The starting design is a 120-residue nanobody that sits against the strands and adjoining loops of a cupin domain-containing protein from Alphaproteobacteria. Every structure and binding outcome described here comes from prediction, with nothing measured.

Target sequence: MCNTTPPAPDVAAIGTKMLENNRIRVTEWRFKKKGDSTGWHKHEYDYVVVPLFTGILEIETPDKGRISWPVENGIPYTREANTEHDVINGNDFECAFIEVELLEPPQKK

Starting nanobody: QVQLQESGGGLVQAGGSLRLSCAASGSIDKIFSGGWYRQAPGKQRELVAHSISNDYTRYADSVKGRFTISRDNAKNTVYLQMNSLKPEDTAVYYCNAFVRRLFLDFEEYWGQGTQVTVSS

Computed backbone of the complex, before any changes:
């Protein structure tokens, strides 16, 4: 009988909604210390990430385990809907990024 | 498309030095991040060093003070200077790079690996 679940990581990235309209939703994710995480989640929409730091996000993924994702302050990148992961502050300092979700059905190809 | 070519591996005595090079070729605007990973037989691949822009460098604890990552942006080349080598540094070393083509994205690439063997 399976009766063990790993404890949730010590919490928590702080999500603060900054802006929302019919087209976009903008959230700041802030990680006060090393090890703070968003928790496992799945994105409903395509989104843009704008880092507010240069450093590493550690990411737990369903198919590649834990990966180290480099980011540079102010340099955006995109992610597709249905991305499923847990994002963790891998740095020895407080960090944050801005997440801009595109509030429309994801495009396949 | 982008290809990464490693060089500089080989056999070296404990206490010696090697310098690995990773040259990126193809349609590249910029190497955003360059790094080195290594994998010894029967072990998981592990991070050795990352460099992001000129602002951030991270090393595995086991190599701090002995290895230095650097790069030459004009040549789209990332280097790993390995000093004071130990037998436990023996592994296949893989170059990893995040490169940007056009303004809209960047992609991760891996080299094929170069063997480093440190004899005692």
């Amino acid at each position: 009988m399976c009766n063990t679940t790993p404890p949730a990581p010590d919490v928590a990235a702080i999500g603060t909604k900054m802006l929302e309209n019919n087209r976009i939703r903008v959230t700041e994710w802030r990680f006060k210390k090393k090890g703070d995480s968003t928790g496992w989640h799945k994105h409903e929409y395509d989104y843009v990430v704008v880092p507010l730091f240069t450093g590493i996000l550690e990411i737990e993924t369903p198919d590649k385990g834990r990966i180290s994702w480099p980011v540079e302050n102010g340099i955006p990148y995109t992610r597709e809907a249905n991305t499923e992961h847990d994002v963790i502050n891998g740095n020895d300092f407080e960090c944050a990024f801005i997440e801009v979700e595109l509030l429309e059905p994801p495009q396949k190809k | 498309q982008v290809q990464l070519q490693e060089s500089g591996g080989g056999l070296v005595q404990a206490g010696g030095s090697l310098r690995l090079s990773c040259a990126a070729s193809g349609s590249i605007d910029k190497i955003f991040s360059g790094g080195w990973y290594r994998q010894a037989p029967g072990k998981q691949r592990e991070l050795v060093a990352h460099s992001i822009s000129n602002d951030y460098t991270r090393y595995a604890d086991s190599v701090k003070g002995r290895f230095t990552i650097s790069r030459d942006n004009a040549k789209n080349t990332v280097y790993l200077q390995m000093n004071s080598l130990k037998p436990e540094d023996t592994a296949v070393y893989y170059c990893n790079a995040f490169v940007r083509r056009l303004f809209l994205d960047f992609e991760e690439y891996w080299g094929q690996g170069t063997q480093v063997t440190v004899s005692s």

Residues are numbered sequentially along each chain, not by an antibody scheme. In CDR1, Phe32 lies across target Pro70, Val71 and Glu72, and Ser33 meets Pro70. In CDR2, His50 touches target Ile56, Ile52 rests on target Thr54, Gly55 and Pro70, and Ser53 and Asp55 sit by target Glu72. Binder Tyr56 covers target Thr54, Gly55, Ile56 and Phe93, while binder Arg58 pairs with target Glu58. In CDR3, Phe98 and Phe106 both lean on target Trp69. This design is the first baseline, the running best against which each round of mutations is compared.

In round 1, Y56D+R100Y is predicted to weaken binding sharply, and the variant cannot be placed reliably on the target. Binder Tyr56 spans a largely nonpolar patch, whereas Arg100 only grazes target Ile75. Trading the ring for a short, charged side chain is the likelier cause, though the mutations are not tested separately.

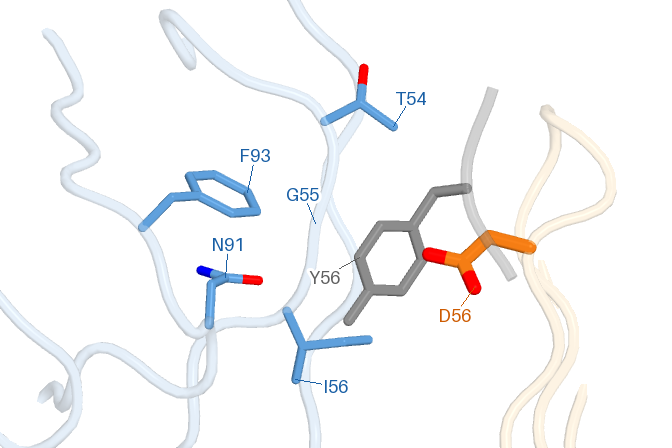
Y56D is shown with the old side chain in gray, the new one in orange, and target Thr54, Gly55, Ile56, Asn91 and Phe93 in blue. Each close-up shows one of several predicted models, with close polar atoms joined by dashes; some don't hold up in repeat predictions, and the text doesn't count them.

In round 2, D55K is predicted to leave binding about the same. Binder Asp55 lies near the like charge of target Glu72, while lysine finds no lasting partner. Binder His50 gains contact with target Pro70. Relieving the repulsion apparently counts for little, and the baseline keeps Asp55.

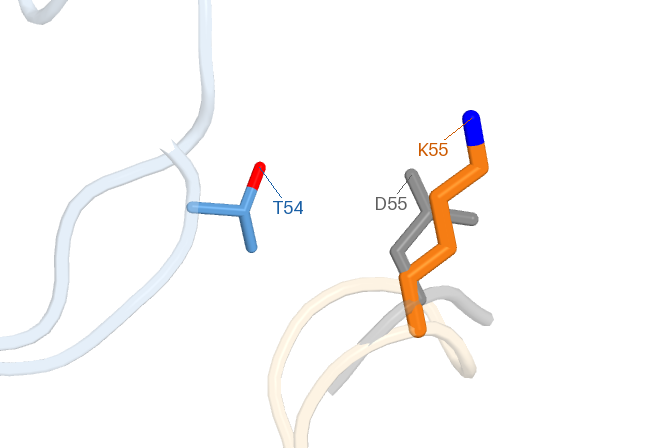
D55K is shown beside target Thr54.

The S33V variant of round 3 is expected to be a weaker binder. Binder Ser33 rests against target Pro70, and with valine there is no dependable pose to inspect. A branched side chain may crowd this spot, so serine stays.

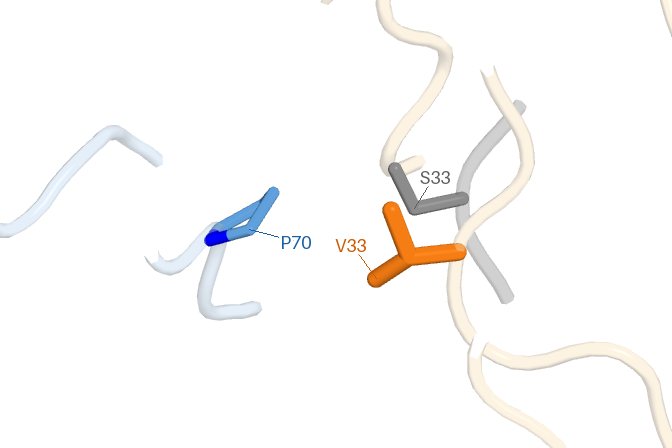
S33V is shown next to target Pro70.

Round 4 brings S53H+Y56H, which is predicted to weaken binding greatly. In the baseline, Ser53 touches target Glu72 and Tyr56 reaches target Phe93, but the variant has no clear placement. Histidine could be too bulky at the first site, too small and polar at the second, or both.

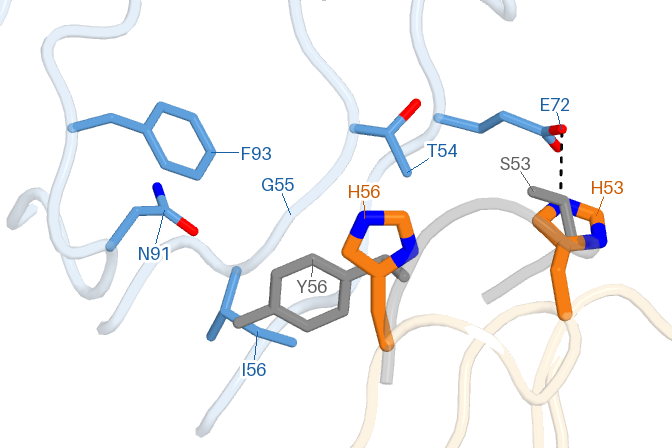
S53H+Y56H appears with target Thr54, Ile56, Glu72 and Phe93.

With F32G+F98I, round 5 is expected to yield a much weaker binder. The mutations remove the binder rings lying on target Pro70 to Glu72 and on Trp69 and Pro70, and no convincing pose remains. Stripping nonpolar surface from around Pro70 is a plausible cause, but each mutation's share is unknown.

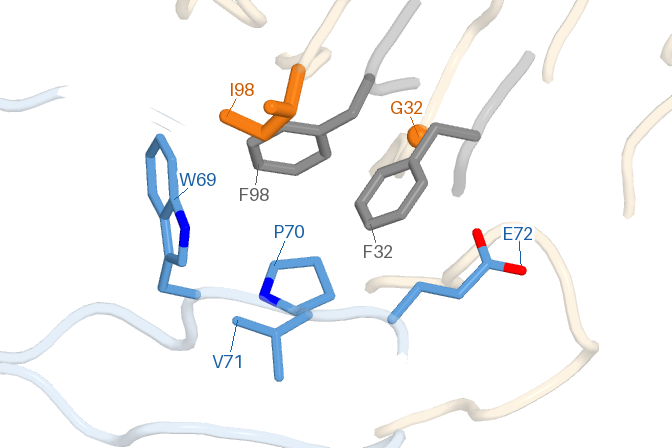
F32G+F98I is shown against target Trp69, Pro70, Val71 and Glu72.

In round 6, F32V+S53Y is predicted to weaken binding severely. Both original binder residues touch target Glu72, and the pair shrinks one while greatly enlarging the other. The variant's position is too uncertain to show whether lost contact or crowding is responsible.

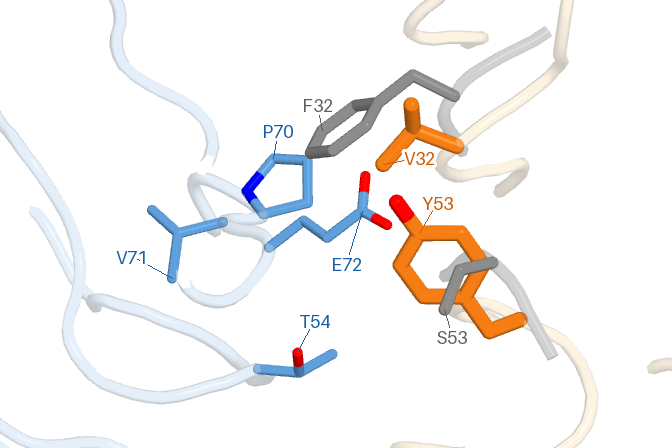
F32V+S53Y is drawn with target Thr54, Pro70, Val71 and Glu72.

R58D+L102R, in round 7, makes little difference to predicted binding. Binder Arg58 lies on target Ile56, forms a salt bridge with target Glu58 and hydrogen-bonds to the backbone of target Gly90. Aspartate keeps none of this, and binder position 102 has no stable contact before or after. The contacts do not explain why the loss is tolerated. The starting design remains the baseline.

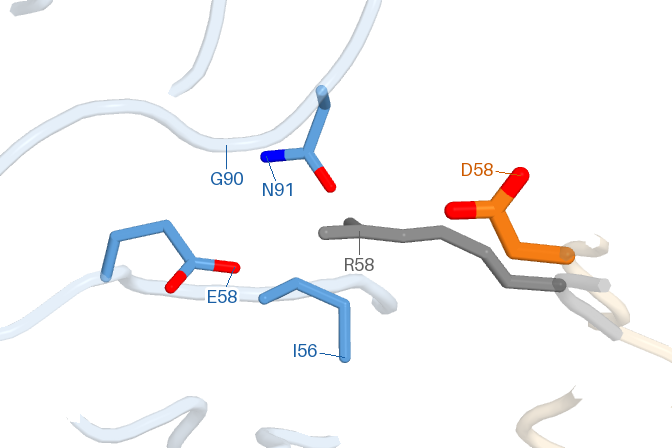
R58D is shown near target Ile56, Glu58, Gly90 and Asn91.

Round 8 tests R58P+F98L, which is expected to give a weaker binder. It replaces the arginine facing target Glu58 and the ring on target Trp69 and Pro70, leaving no reliable pose. Since the previous round tolerates losing the arginine, backbone strain from proline or the loss of the ring seems more likely to matter.

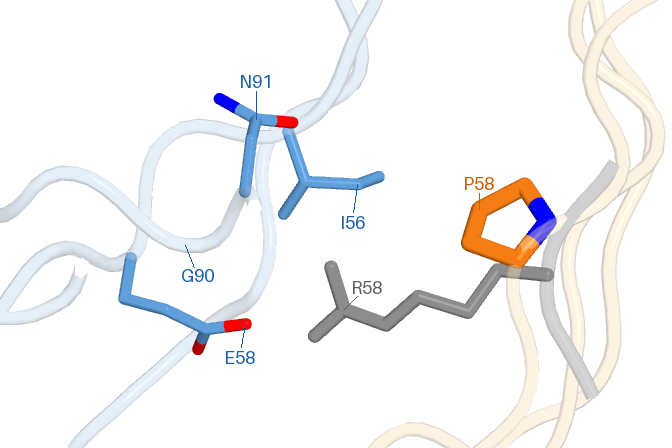
R58P is shown near target Ile56, Glu58, Gly90 and Asn91.

In round 9, I52V+D105N is predicted to strengthen binding. Binder Val52 keeps isoleucine's contacts with target Thr54 and Pro70 and touches Ile56 instead of Gly55. Where binder Asp105 has no regular partner, Asn105 lies against target Tyr77 and Thr78 and hydrogen-bonds to the backbone and side chain of Thr78. Binder Arg58 also adds contacts with target Ile56, Gly90 and Asn91. An amide can donate hydrogen bonds as well as accept them, which may suit this strand, although neither mutation is isolated. Both enter the baseline.

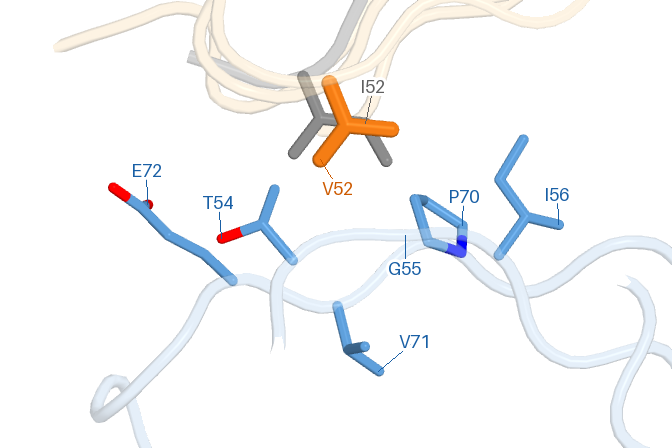
I52V is drawn among target Thr54, Gly55, Ile56 and Pro70.

In round 10, Y56I is predicted to weaken binding. Isoleucine still reaches target Thr54, Gly55 and Phe93, but lacks the contact with target Ile56 and the hydrogen bond to target Asn91 that tyrosine makes in this baseline. Binder Ser53 and Asp55 lose contacts too. The patch appears to prefer a broad ring with a polar tip, and tyrosine is retained.

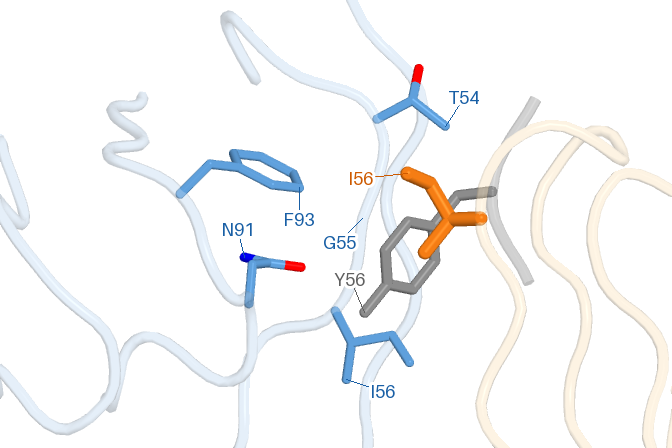
Y56I appears with target Thr54, Gly55, Ile56, Asn91 and Phe93.

The R100G+F106V variant of round 11 is expected to be a far weaker binder. Baseline Arg100 only brushes target Ile75, while Phe106 sits on target Trp69 and Tyr77. The variant cannot be positioned with confidence. Glycine may loosen CDR3, or valine may fit poorly, and the pair does not distinguish these explanations.

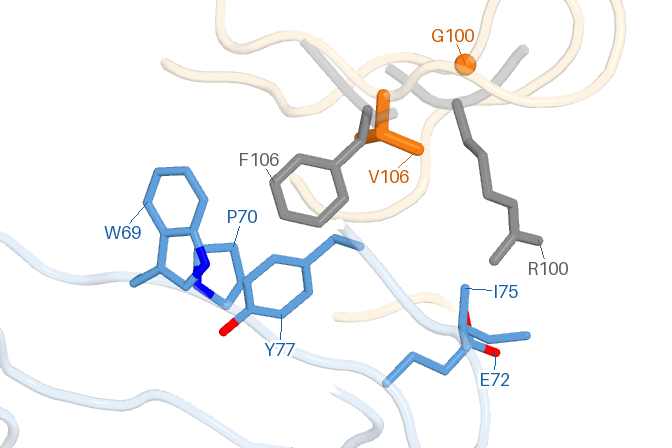
R100G+F106V is laid onto the earlier design's pose, beside target Trp69, Pro70, Ile75 and Tyr77.

Round 12 introduces F32D+F106Y, which is predicted to weaken binding. Binder Asp32 gives up the ring's contact with target Pro70 to Glu72 and puts a negative charge near that glutamate. Binder Tyr106 keeps target Tyr77 but exchanges Trp69 for Ile75, and binder Arg58 loses its hydrogen bond to the target Ile56 backbone. Repulsion and the move away from Trp69 could both contribute, and neither mutation is kept.

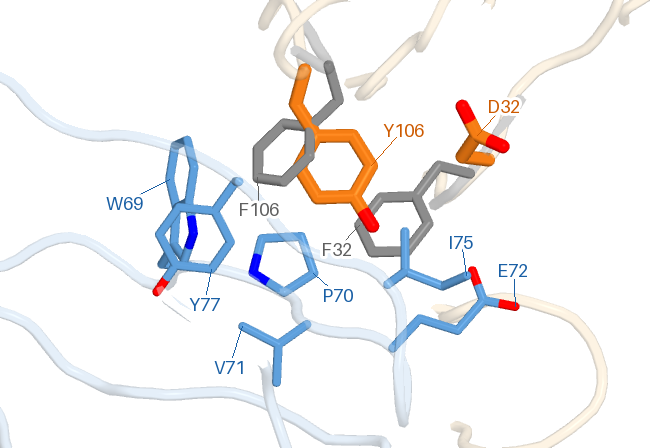
F32D+F106Y is shown with target Trp69, Pro70, Glu72, Ile75 and Tyr77.

With K30R+F32V, round 13 is expected to yield a stronger binder. Binder Lys30 scarcely reaches target Glu72, whereas Arg30 forms a salt bridge with it. Binder Val32 holds target Pro70 and Glu72 but lets go of Val71. Elsewhere, binder Asp55 is no longer close to Glu72, and binder Arg58 loses some contact with target Ile56 and Gly90. The new charge pair plausibly helps, though its effect cannot be separated from the valine's. Both mutations join the baseline, and valine's acceptance here casts suspicion on S53Y in round 6.

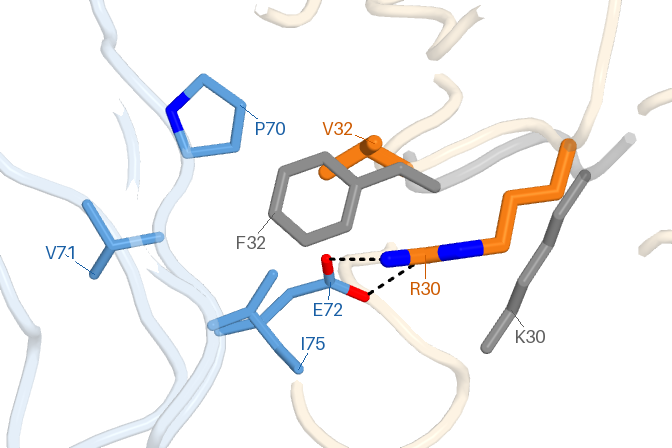
K30R+F32V is shown with target Pro70, Val71, Glu72 and Ile75.

In round 14, V32I is predicted to weaken binding sharply. Unlike valine, isoleucine fails to settle on target Pro70 and merely skims Glu72 and Ile75. Binder Arg58 also loses its hydrogen bond to the target Gly90 backbone. Because the larger phenylalanine fits in earlier designs, shape is a likelier explanation than size alone. Valine stays.

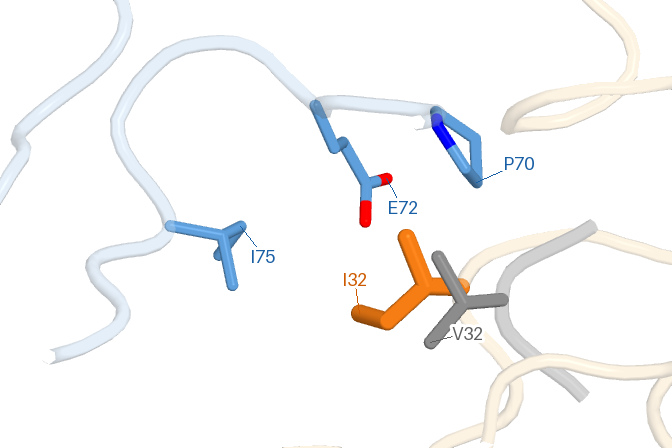
V32I is drawn beside target Pro70, Glu72 and Ile75.

F106P, in round 15, is predicted to strengthen binding. The binder's phenylalanine touches target Trp69, Pro70 and Tyr77, while proline touches only Trp69, so the extent of contact does not explain the gain. Proline often stacks well on tryptophan and restricts the backbone, which may hold CDR3 in a suitable shape. The mutation is carried forward.

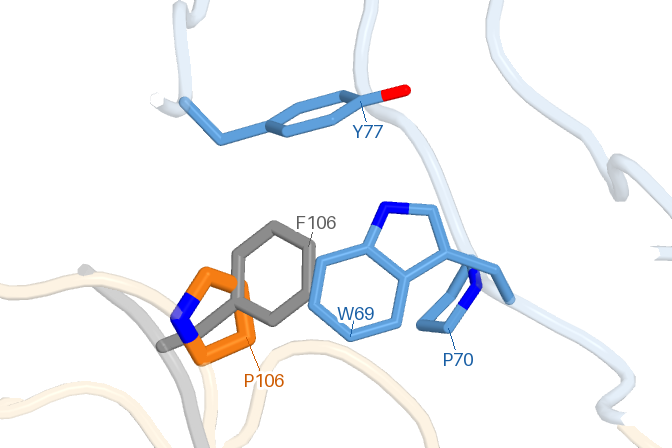
F106P is drawn beside target Trp69, Pro70 and Tyr77.

The V32P+V52I variant of round 16 is expected to be a weaker binder. Binder Pro32 retains target Glu72 but loses Pro70, while the restored Ile52 adds target Gly55 to valine's contacts with Thr54, Ile56 and Pro70. Position 32 also loses Pro70 in rounds 12 and 14, suggesting a shared cause, though a cost from Ile52 is possible. The baseline keeps both valines.

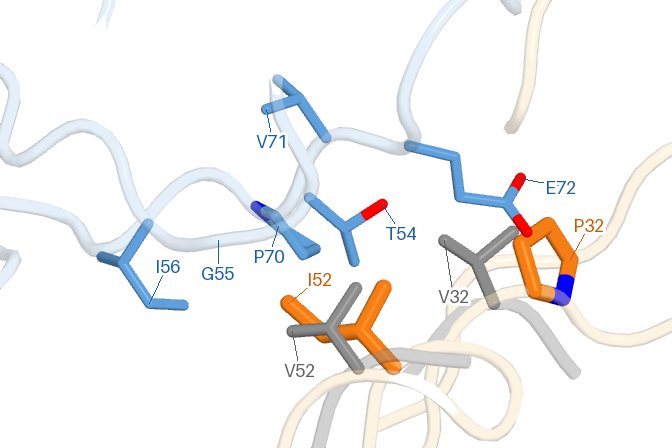
V32P+V52I appears with target Thr54, Gly55, Ile56, Pro70 and Glu72.

In round 17, S53T leaves predicted binding essentially unchanged. Threonine still touches target Glu72 but lacks serine's hydrogen bond to it. Meanwhile, binder Phe98 reaches target Ser68 and binder Arg100 forms a salt bridge with Glu72. These shifts may offset one another, and serine remains.

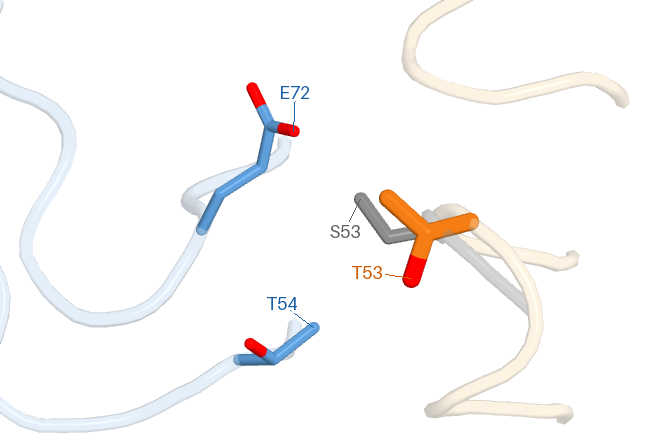
S53T is shown with target Thr54 and Glu72.

Round 18 tests H50Q+L104E, which is expected to give a stronger binder. Binder His50 makes only glancing contact with target Ile56 and Ser68 in this baseline, whereas Gln50 rests against Ile56. Binder position 104 has no persistent partner as either residue. The flexible glutamine may fit more closely, but an indirect effect of the glutamate cannot be excluded. Both mutations are kept.

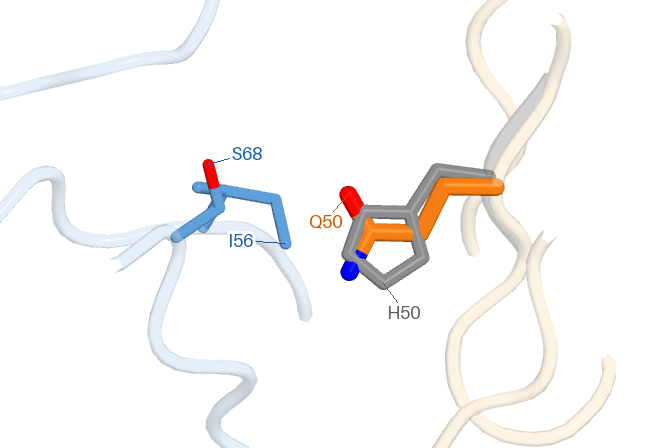
H50Q is shown with target Ile56 and Ser68.

In round 19, R58F+R100E is predicted to weaken binding. Baseline Arg58 contacts target Ile56, pairs with Glu58 and hydrogen-bonds to Ser68, all of which phenylalanine forfeits. Binder Glu100 loses arginine's light touch on target Ile75 and Pro76, although binder Ser53 gains contact with target Glu72. Given round 7, the lost salt bridge may not be the whole explanation, and a more negative binder may suit the target's glutamates poorly. The baseline stands.

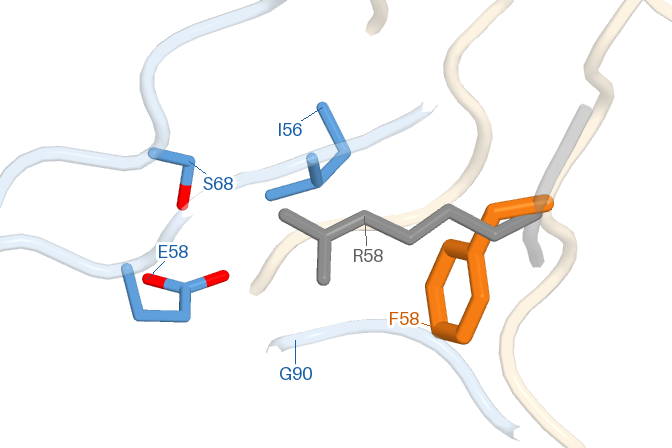
R58F appears near target Ile56, Glu58, Ser68 and Gly90.

The best design overall comes from round 18 and carries K30R+F32V+H50Q+I52V+L104E+D105N+F106P. It is expected to be a much stronger binder than the starting nanobody, and its interface is modelled with confidence.

Final nanobody: QVQLQESGGGLVQAGGSLRLSCAASGSIDRIVSGGWYRQAPGKQRELVAQSVSNDYTRYADSVKGRFTISRDNAKNTVYLQMNSLKPEDTAVYYCNAFVRRLFENPEEYWGQGTQVTVSS

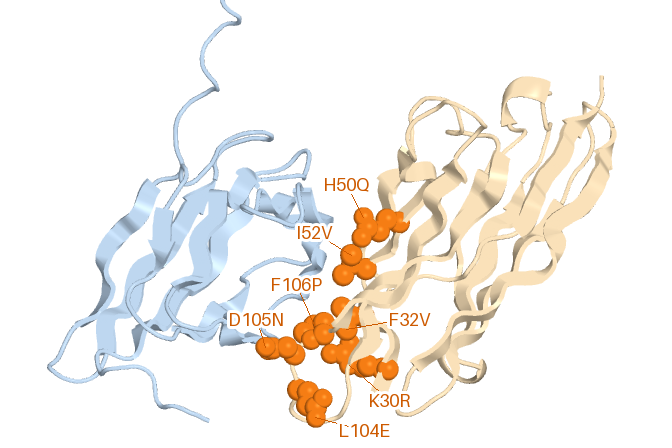
The whole final complex is shown with the target in pale blue, the binder in pale orange and the side chains that differ from the start as orange spheres.

The predictions favor a binder that fits closely around target Trp69 and Pro70, using valine at positions 32 and 52, a small serine at 33, phenylalanine at 98 and proline at 106. On the neighbouring target patch of Thr54, Gly55, Ile56 and Phe93, they favor the broad ring of binder Tyr56, with Gln50 alongside. Single mutations support the choices at binder positions 32, 33, 56 and 106, while the others rest on paired changes.

Around this core, the favored design supplies polar partners: Arg30 and Ser53 for target Glu72, and Asn105 for target Thr78. Binder Arg58 pairs with target Glu58, though it appears dispensable in the starting design, and lysine at binder position 55 or threonine at 53 changes little. The predictions argue against isoleucine at binder positions 32 and 56 and valine at 33. Less certainly, because the evidence comes from pairs, they also disfavor aspartate, glycine or proline at 32, bulky rings at 53, aspartate or histidine at 56, loss of the ring at 98 and replacement of Arg100.